The surface of the YolD-like family protein from Clostridia that this nanobody covered in the models spanned helices, strands and loops, with acidic and basic side chains interspersed among hydrophobic ones. All structures and effects on binding described here were computed, and none was tested by experiment.

Target sequence: MSIQNRAKIFAPCATLKGYEKAIEAKQRIVVDKIELSEETKEFLDMQLNKINNLLLQKKHPIITVVYFQGDNKNIDEKGEYIQFTGMVAKLNVVSRIIQIVEKRIFFDDIYAITGEEIEL

Starting nanobody: EVQLVESGGGLVQAGESLRLSCAASGSVSNIRRMGWYRQPPGKQREGVAAIDRFDGTVYAESVKGRFAISKANAKNTVYLQMNSLRPEDTAVYYCKVRVGDSAYWGQGTQVTVSS

Computed backbone of the complex, before any changes:
């Protein structure tokens, strides 16, 4: 339990910080958005439904999300993939946005979600 | 299924204007971004302008101040107003529409600017 919680909080955050420092030391690297298979989209939808059900039960899971953050200054729709770990604050199925801590992420920009509380 | 219908291309003289339009139809409830790209003769396709659902715009440096992108949300239509056209603007112009995580391309419309 405690080892797993430390790994969720520390390792993903430390990895993201080290990656961000490498990006800051070099110029910003942008890539194309990856279009997901229908099978992957269905899997993500199931994960998001499970998160929504947990929130309806007043449970706020800690998840790790990899998502595409587009650069609106990049006309070719290039951007970067960001890995972020945090507690889910809100999920809105109408606007198709999930909020993790202060980060608001469109469902359509999500590449992958992991977390013990949402394992299918 | 998304269908794109482009119009407005043609042959004009340098200094004149053209207005391109691209109407999207079908499964278009979640349009995230609409844009224009062009392929000049013998060159790779390049971005011209784009507009997102919050009206944020981006332009290629070569067209800033001359071209203006706009949209009509009720019609799911994006426009490109091209002023002060130059021979180097000669290209096939393509509409690109992002719906959800998928991109759709138009068939292209020829714009030819003679000196």

Residues are numbered sequentially along each chain, not by an antibody scheme. Every replacement was made in the nanobody, and each mutant was built from and compared with the reference, the best design up to that point.

## Mutant 1: position 101

Asp101 to Ser removed a negative charge from CDR3. The starting design had no reliable placement on the target, so the aspartate's partners were unknown. The mutant was a far better predicted binder and became the reference. Ser101 rested against the target's Asp108, which suggested that an aspartate there had been repelled.

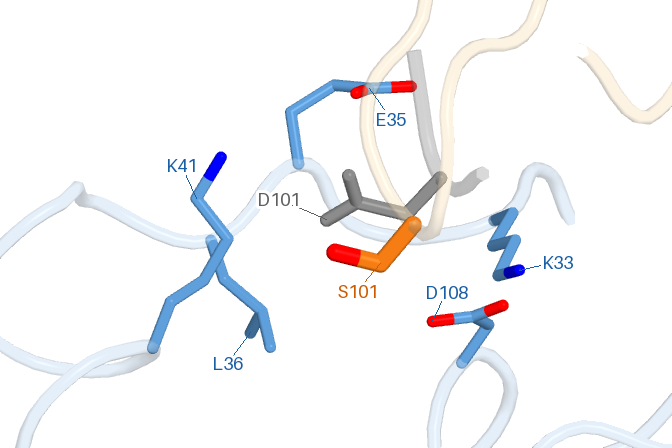
Asp101 to Ser beside the target's Lys41 and Asp108, with the old side chain gray, the new one orange and target residues blue. The close-ups each come from a single predicted structure, whose polar contacts are dashed; the text goes by what most predictions agree on, which may be fewer bonds.

## Mutant 2: positions 32, 52 and 103

This mutant combined Arg32 to Lys, Asp52 to Ser and Ala103 to Glu. On the target, Arg32 had lain against Asp108, near Lys33, and formed a salt bridge with Asp109; Asp52 had grazed Asn72; and Ala103 had made a backbone hydrogen bond to Glu35. The result was a much poorer predicted binder, with no dependable pose. Placing a glutamate beside the target's Glu35 was one plausible cause.

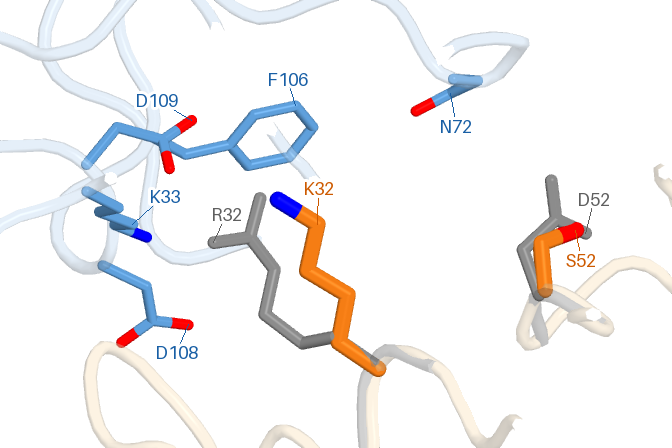
Arg32 to Lys and Asp52 to Ser, overlaid on the reference pose near the target's Asn72, Asp108 and Asp109.

## Mutant 3: positions 52, 59 and 100

Asp52 to Lys, Tyr59 to Ile and Gly100 to Lys altered residues that had only brushed the target's Asn72, Ile75 and Asp108, respectively. Together they gave a better predicted binder, the new reference.

Lys52 hydrogen-bonded to the target's Asn72 backbone, Lys100 lay against its Asp108 and like-charged Arg96, and Ile59 stayed peripheral. The nanobody's Arg32 gained contact with the target's Phe106, and its Tyr37 and Gly47 with Asp76, while its Asn30 and Arg33 lost hydrogen bonds. Added positive charge may have suited this acid-rich site, though no replacement was isolated.

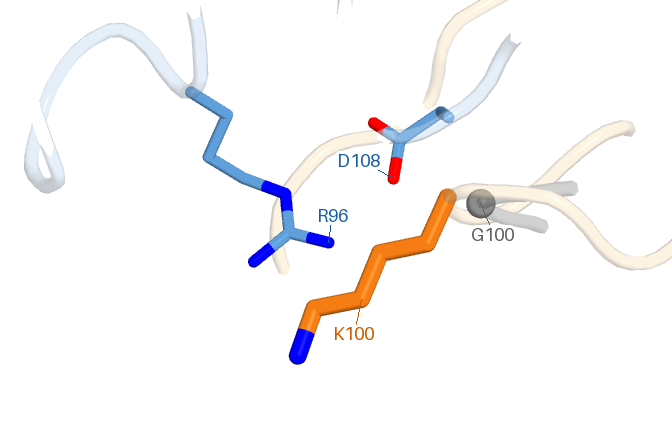
Gly100 to Lys with the target's Arg96 and Asp108.

## Mutant 4: positions 98 and 101 to 103

CDR3 received Arg98 to Phe, Ser101 to Asp, Ser102 to Glu and Ala103 to Thr. Arg98 had formed salt bridges with the target's Glu35 and Glu77, close to its Lys33. Ser101 had touched the target's Asp108, while Ser102 and Ala103 had hydrogen-bonded to its Lys41 and Glu35. This was a far poorer predicted binder, and its placement was uncertain. Removing a cation and adding acids probably set the loop against the target's carboxylates.

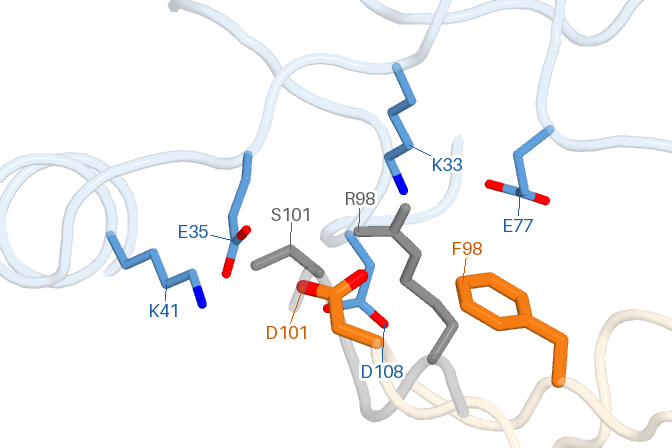
Ser101 to Asp and Arg98 to Phe with the target's Glu35, Glu77 and Asp108.

## Mutant 5: position 101

Ser101 to Gly removed the side chain that had met the target's Asp108. That alone made a much poorer predicted binder. Gly101 merely skimmed the target's Glu35 and Asp108, and the nanobody's Arg32 and Lys100 no longer nestled against Asp108. Avoiding an acid was apparently not enough; a side chain may also have been needed to steady the loop.

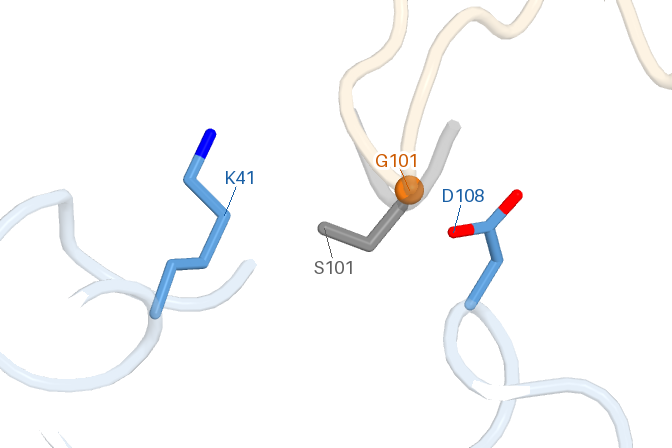
Ser101 to Gly with the target's Lys41 and Asp108.

## Mutant 6: positions 33, 55, 101 and 103

The replacements were Arg33 to Gln, Asp55 to Ala, Ser101 to Arg and Ala103 to Leu. Arg33 had hydrogen-bonded to the backbone of the target's Asn74 and Ile75 and touched its Glu77. Asp55 had grazed the target's Asn72, Ser101 had met its Asp108, and Ala103 had made the backbone hydrogen bond to its Glu35. A better predicted binder emerged and took over as the reference.

Arg101 formed a salt bridge with the target's Asp45 and lay along its Lys41 and Asp108, despite the nearby Arg96. Gln33, Ala55 and Leu103 rested on the target's Glu77, Asn72 and Glu35, respectively. The nanobody's Lys52 shifted its hydrogen bonds to the target's Asp71 and Asn74 backbone, and its Tyr37 hydrogen-bonded to Asp76 as Gly47 let go. The new salt bridge probably helped, but the credit belonged to the set.

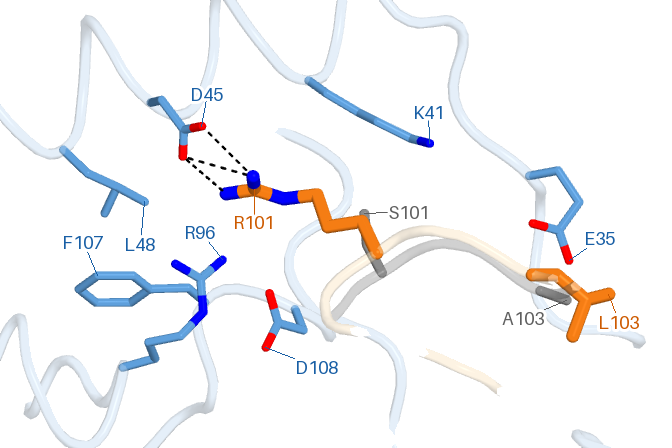
Ser101 to Arg and Ala103 to Leu with the target's Glu35, Lys41, Asp45 and Asp108.

## Mutant 7: positions 32, 54, 101 and 102

Arg32 to Lys, Phe54 to Leu, Arg101 to Lys and Ser102 to Thr were all conservative. Arg32 had paired with the target's Asp108 and Asp109 and, like Phe54, touched its Phe106; Arg101 and Ser102 had held its Asp45 and Lys41. The mutant was a far poorer predicted binder and found no convincing pose. Since charge was preserved, shape may have mattered, including the broad hydrogen-bonding end of arginine.

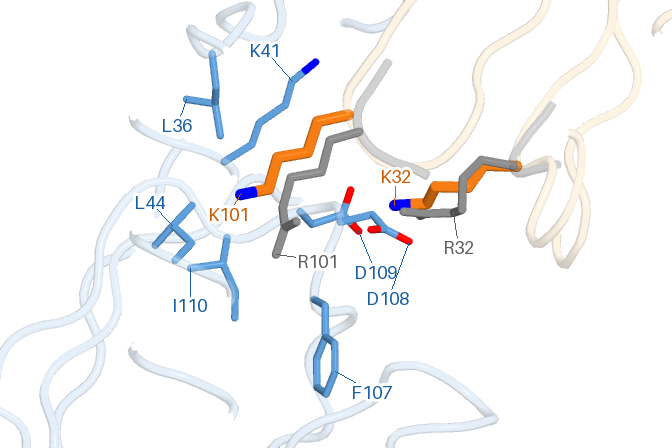
Arg101 to Lys and Arg32 to Lys, overlaid on the reference pose near the target's Lys41, Asp108 and Asp109.

## Mutant 8: positions 30, 58, 101 and 103

Here Asn30 to Tyr, Val58 to Thr, Arg101 to Asp and Leu103 to Ser came together. On the target, Asn30 had touched Arg96, Val58 had covered Lys73 and Ile75, Arg101 had paired with Asp45, and Leu103 had leaned on Glu35. They produced a much poorer predicted binder that could not be placed reliably. Charge reversal near the target's Asp45 and Asp108 was a likely contributor.

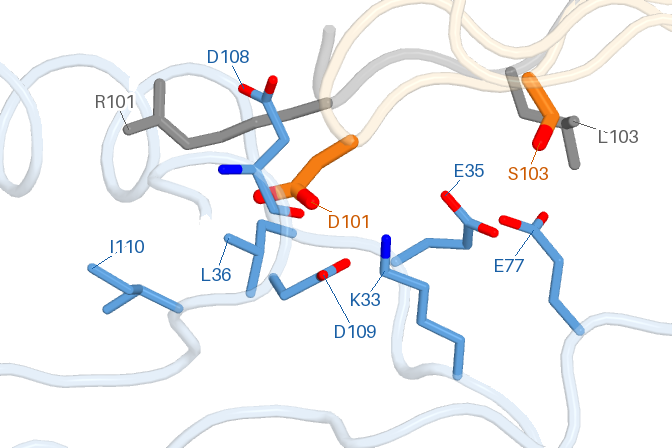
Arg101 to Asp and Leu103 to Ser, overlaid on the reference pose near the target's Glu35 and Asp108.

## Mutant 9: positions 32, 98 and 101

Arg32 to Tyr, Arg98 to Tyr and Arg101 to Trp put aromatic rings in place of the partners of the target's Asp108 and Asp109, Glu35 and Glu77, and Asp45. This was a far poorer predicted binder, lacking a settled pose, presumably because neutral rings could not replace the salt bridges.

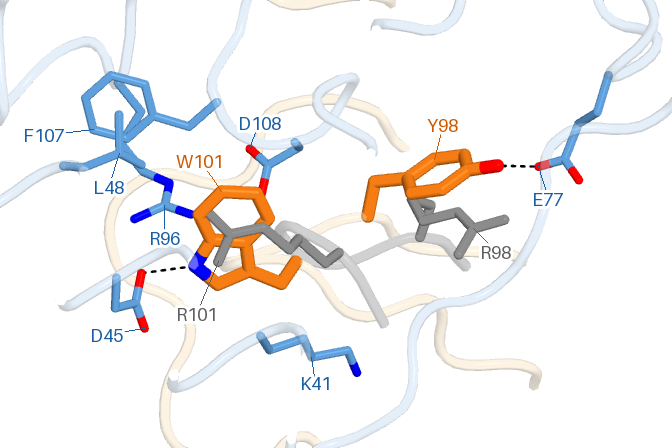
Arg101 to Trp and Arg98 to Tyr with the target's Asp45, Glu77 and Asp108.

## Mutant 10: positions 54, 59 and 101

Phe54 to Leu and Ile59 to Leu accompanied Arg101 to Trp. Phe54 had touched the target's Phe106, Ile59 had brushed its Ile75, and Arg101 had paired with its Asp45. The combination was a poorer predicted binder.

Both leucines kept the earlier contacts. Trp101 spread over the target's Leu36, Lys41, Leu44, Asp45, Leu48, Phe107 and Asp108 and hydrogen-bonded to the Phe107 backbone. The nanobody's Asn30 and Arg53 gained backbone hydrogen bonds to the target, but its Arg32 lost the salt bridge to Asp108. Wider packing seemed not to repay the lost charge pairs.

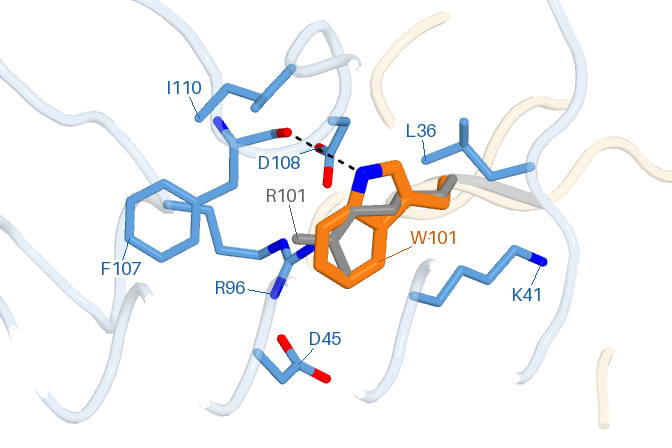
Arg101 to Trp with the target's Leu36, Lys41, Asp45 and Phe107.

## Mutant 11: position 101

Arg101 to Leu, made alone, replaced the side chain that had lain along the target's Lys41 and Asp108 and paired with its Asp45. It yielded a far poorer predicted binder. Leu101 touched the target's Leu36, Lys41 and Asp108, and the nanobody's Lys100 regained contact with Asp108, but the salt bridge was gone. A modest hydrophobic contact appeared to be no substitute for it.

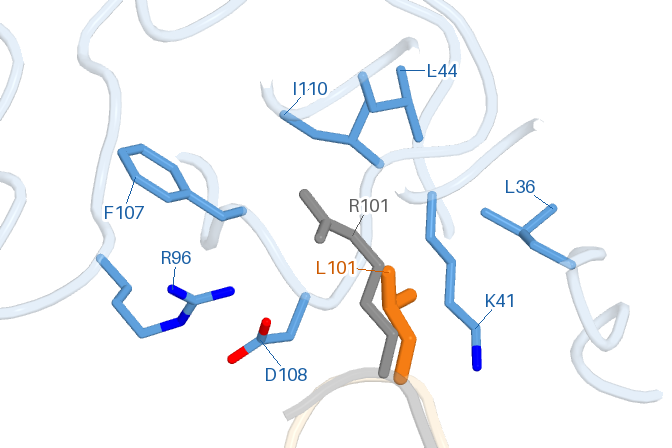
Arg101 to Leu with the target's Leu36, Lys41 and Asp108.

## Mutant 12: positions 30, 58 and 98

Asn30 to Ile, Val58 to Ala and Arg98 to Asn changed residues that had met the target's Arg96, its Lys73 and Ile75, and its Glu35 and Glu77, respectively. The mutant proved a much poorer predicted binder, with no trustworthy pose. Lost salt bridges at position 98, thinner packing at 58, or both could have been responsible.

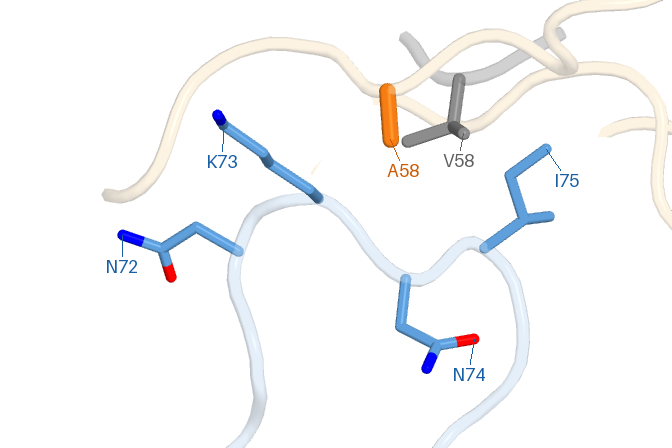
Val58 to Ala with the target's Lys73 and Ile75.

## Mutant 13: positions 33, 52, 59 and 101

Gln33 to Arg, Lys52 to Asp, Ile59 to Tyr and Arg101 to Asp each restored a starting residue. On the target, Gln33 had touched Glu77, Lys52 had bonded to the Asp71 and Asn74 backbone, Ile59 had grazed Ile75, and Arg101 had paired with Asp45. The reversions made a far poorer predicted binder and left the pose unresolved. Both aspartates probably faced repulsion from nearby target acids.

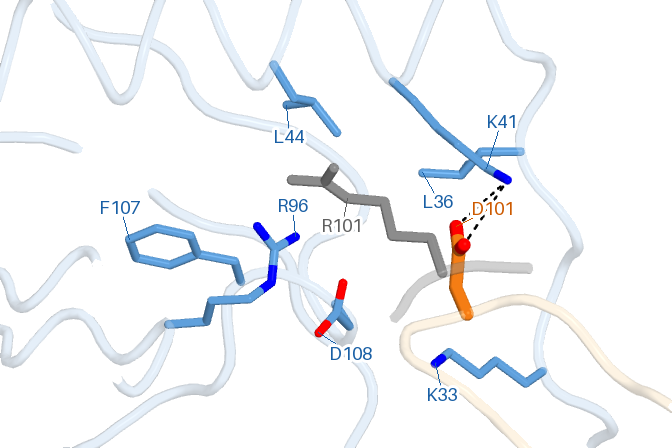
Arg101 to Asp with the target's Lys41 and Asp108.

## Mutant 14: positions 54, 98 and 103

This mutant carried Phe54 to Leu, Arg98 to Lys and Leu103 to Ile. Phe54 had met the target's Phe106, Arg98 had bridged its Glu35 and Glu77, and Leu103 had rested on that same Glu35. It was a much poorer predicted binder.

Leu54 kept its contact, but Lys98 paired only with the target's Glu77, and Ile103 left Glu35. Despite new contacts from the nanobody's Arg53 and Arg101, its Arg32 and Lys96 lost their salt bridges to the target's Asp108 and Glu77. Releasing Glu35 may have loosened the wider charged network.

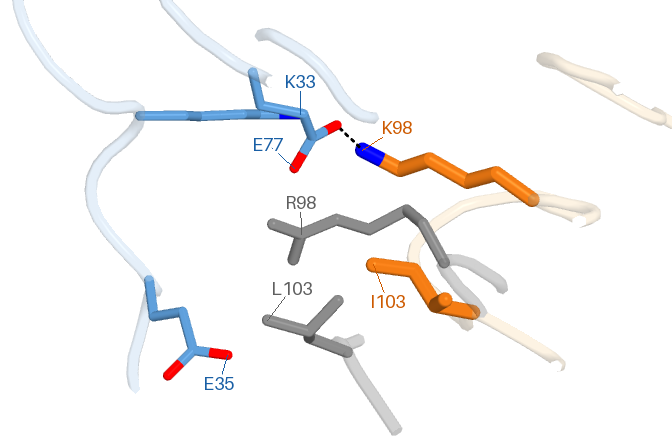
Arg98 to Lys and Leu103 to Ile with the target's Lys33, Glu35 and Glu77.

## Mutant 15: position 59

Ile59 to Phe enlarged a CDR2 residue that had only skimmed the target's Ile75. The mutant was about as good a predicted binder as the reference, which was retained. Phe59 made the same marginal contact, suggesting that this position contributed little.

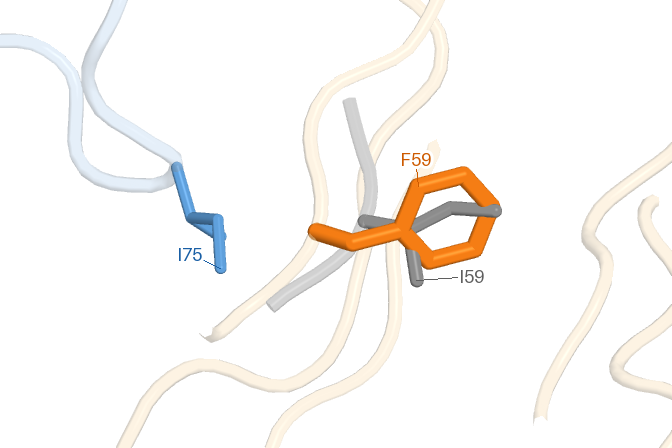
Ile59 to Phe with the target's Ile75.

## Mutant 16: positions 52, 98, 101 and 102

Lys52 to Ser, Arg98 to Met, Arg101 to Tyr and Ser102 to Thr were combined. The old residues had engaged, in order, the target's Asp71 and Asn74 backbone, Glu35 and Glu77, Asp45, and Lys41. A far poorer predicted binder resulted, without a credible pose. Stripping so much positive charge probably left the target's acids short of partners.

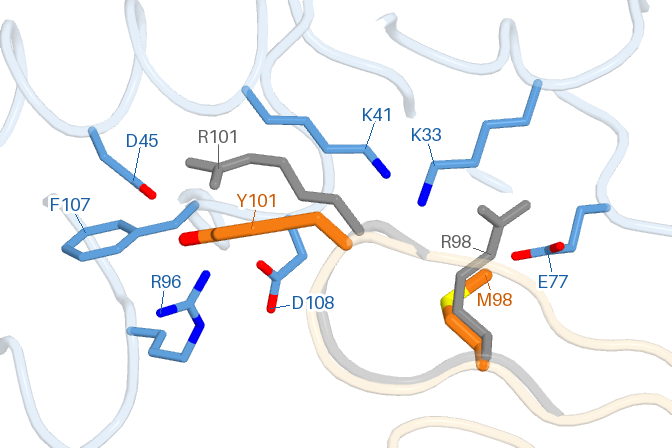
Arg101 to Tyr and Arg98 to Met, overlaid on the reference pose near the target's Glu35, Asp45 and Glu77.

## Mutant 17: positions 32, 54, 98 and 102

The replacements were Arg32 to Asn, Phe54 to Ile, Arg98 to Gln and Ser102 to Asn. The arginines had paired with the target's Asp108, Asp109, Glu35 and Glu77, while Phe54 and Ser102 had met its Phe106 and Lys41. This mutant was a much poorer predicted binder whose position remained uncertain. Neutral amides likely could not stand in for the arginines' reach and charge.

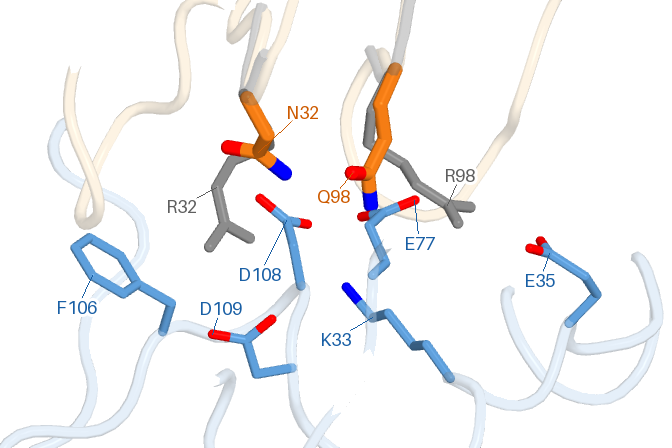
Arg32 to Asn and Arg98 to Gln, overlaid on the reference pose near the target's Glu35, Glu77, Asp108 and Asp109.

## Mutant 18: positions 32, 101 and 102

Arg32 to Gly joined Arg101 to Lys and Ser102 to Thr. Arg32 had held the target's Phe106, Asp108 and Asp109, Arg101 its Asp45, and Ser102 its Lys41. The outcome was a far poorer predicted binder. Lys101 kept the salt bridge and Thr102 the hydrogen bond, whereas Gly32 made no lasting contact. That pointed to the loss of Arg32, although it was never replaced alone.

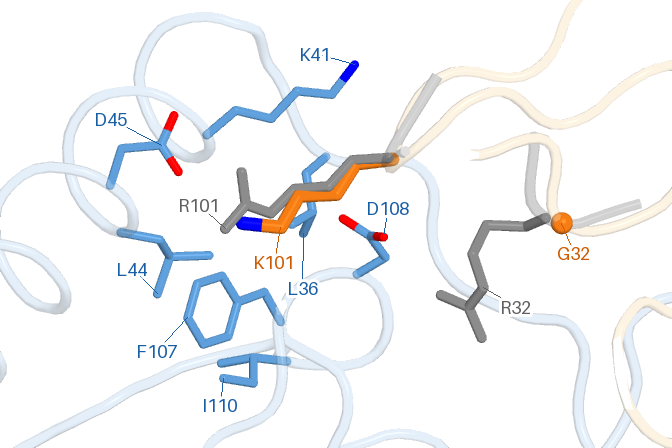
Arg101 to Lys and Arg32 to Gly with the target's Lys41, Asp45, Asp108 and Phe107.

## The design and its target

Mutant 6 was the best overall, a far better predicted binder than the start, with a confidently modeled interface. It carried Arg33 to Gln, Asp52 to Lys, Asp55 to Ala, Tyr59 to Ile, Gly100 to Lys, Asp101 to Arg and Ala103 to Leu.

Final nanobody: EVQLVESGGGLVQAGESLRLSCAASGSVSNIRQMGWYRQPPGKQREGVAAIKRFAGTVIAESVKGRFAISKANAKNTVYLQMNSLRPEDTAVYYCKVRVKRSLYWGQGTQVTVSS

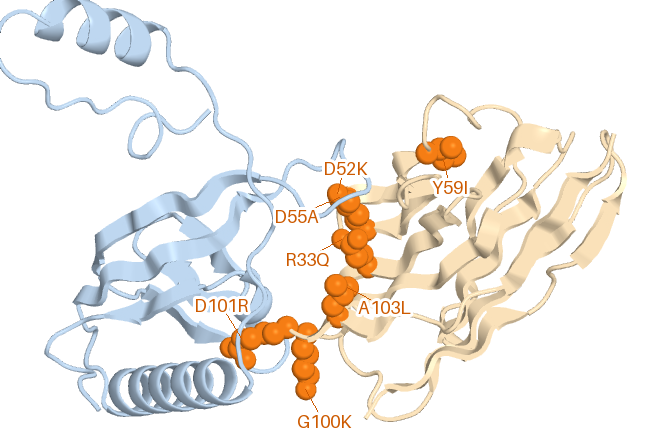
The final complex, with the target pale blue, the nanobody pale orange and the side chains that differ from the start as orange spheres.

The predictions favored long, positively charged side chains facing the target's acids: Arg32 at Asp108 and Asp109, Arg98 at Glu35 and Glu77, Lys96 at Glu77, and Arg101 at Asp45. Nearby basic residues on the target were tolerated. The evidence was firmest at position 101, where single replacements favored serine over aspartate or glycine, and arginine over leucine. Positions 32 and 98 were changed only in combinations, but all of those were poorer predicted binders, even with lysine.

Around this core, the favored design used Lys52 and Tyr37 to hydrogen-bond to the target's loop from Asp71 to Asp76, and Ser102 to bond to its Lys41. Phe54, Val58 and Leu103 supplied nonpolar contact with the target's Phe106, Ile75 and Glu35, though their separate contributions were not established. Position 59 accepted isoleucine or phenylalanine. The predictions argued against acids or glycine at 101, added acids elsewhere in CDR3, and trading salt bridges for hydrophobic bulk.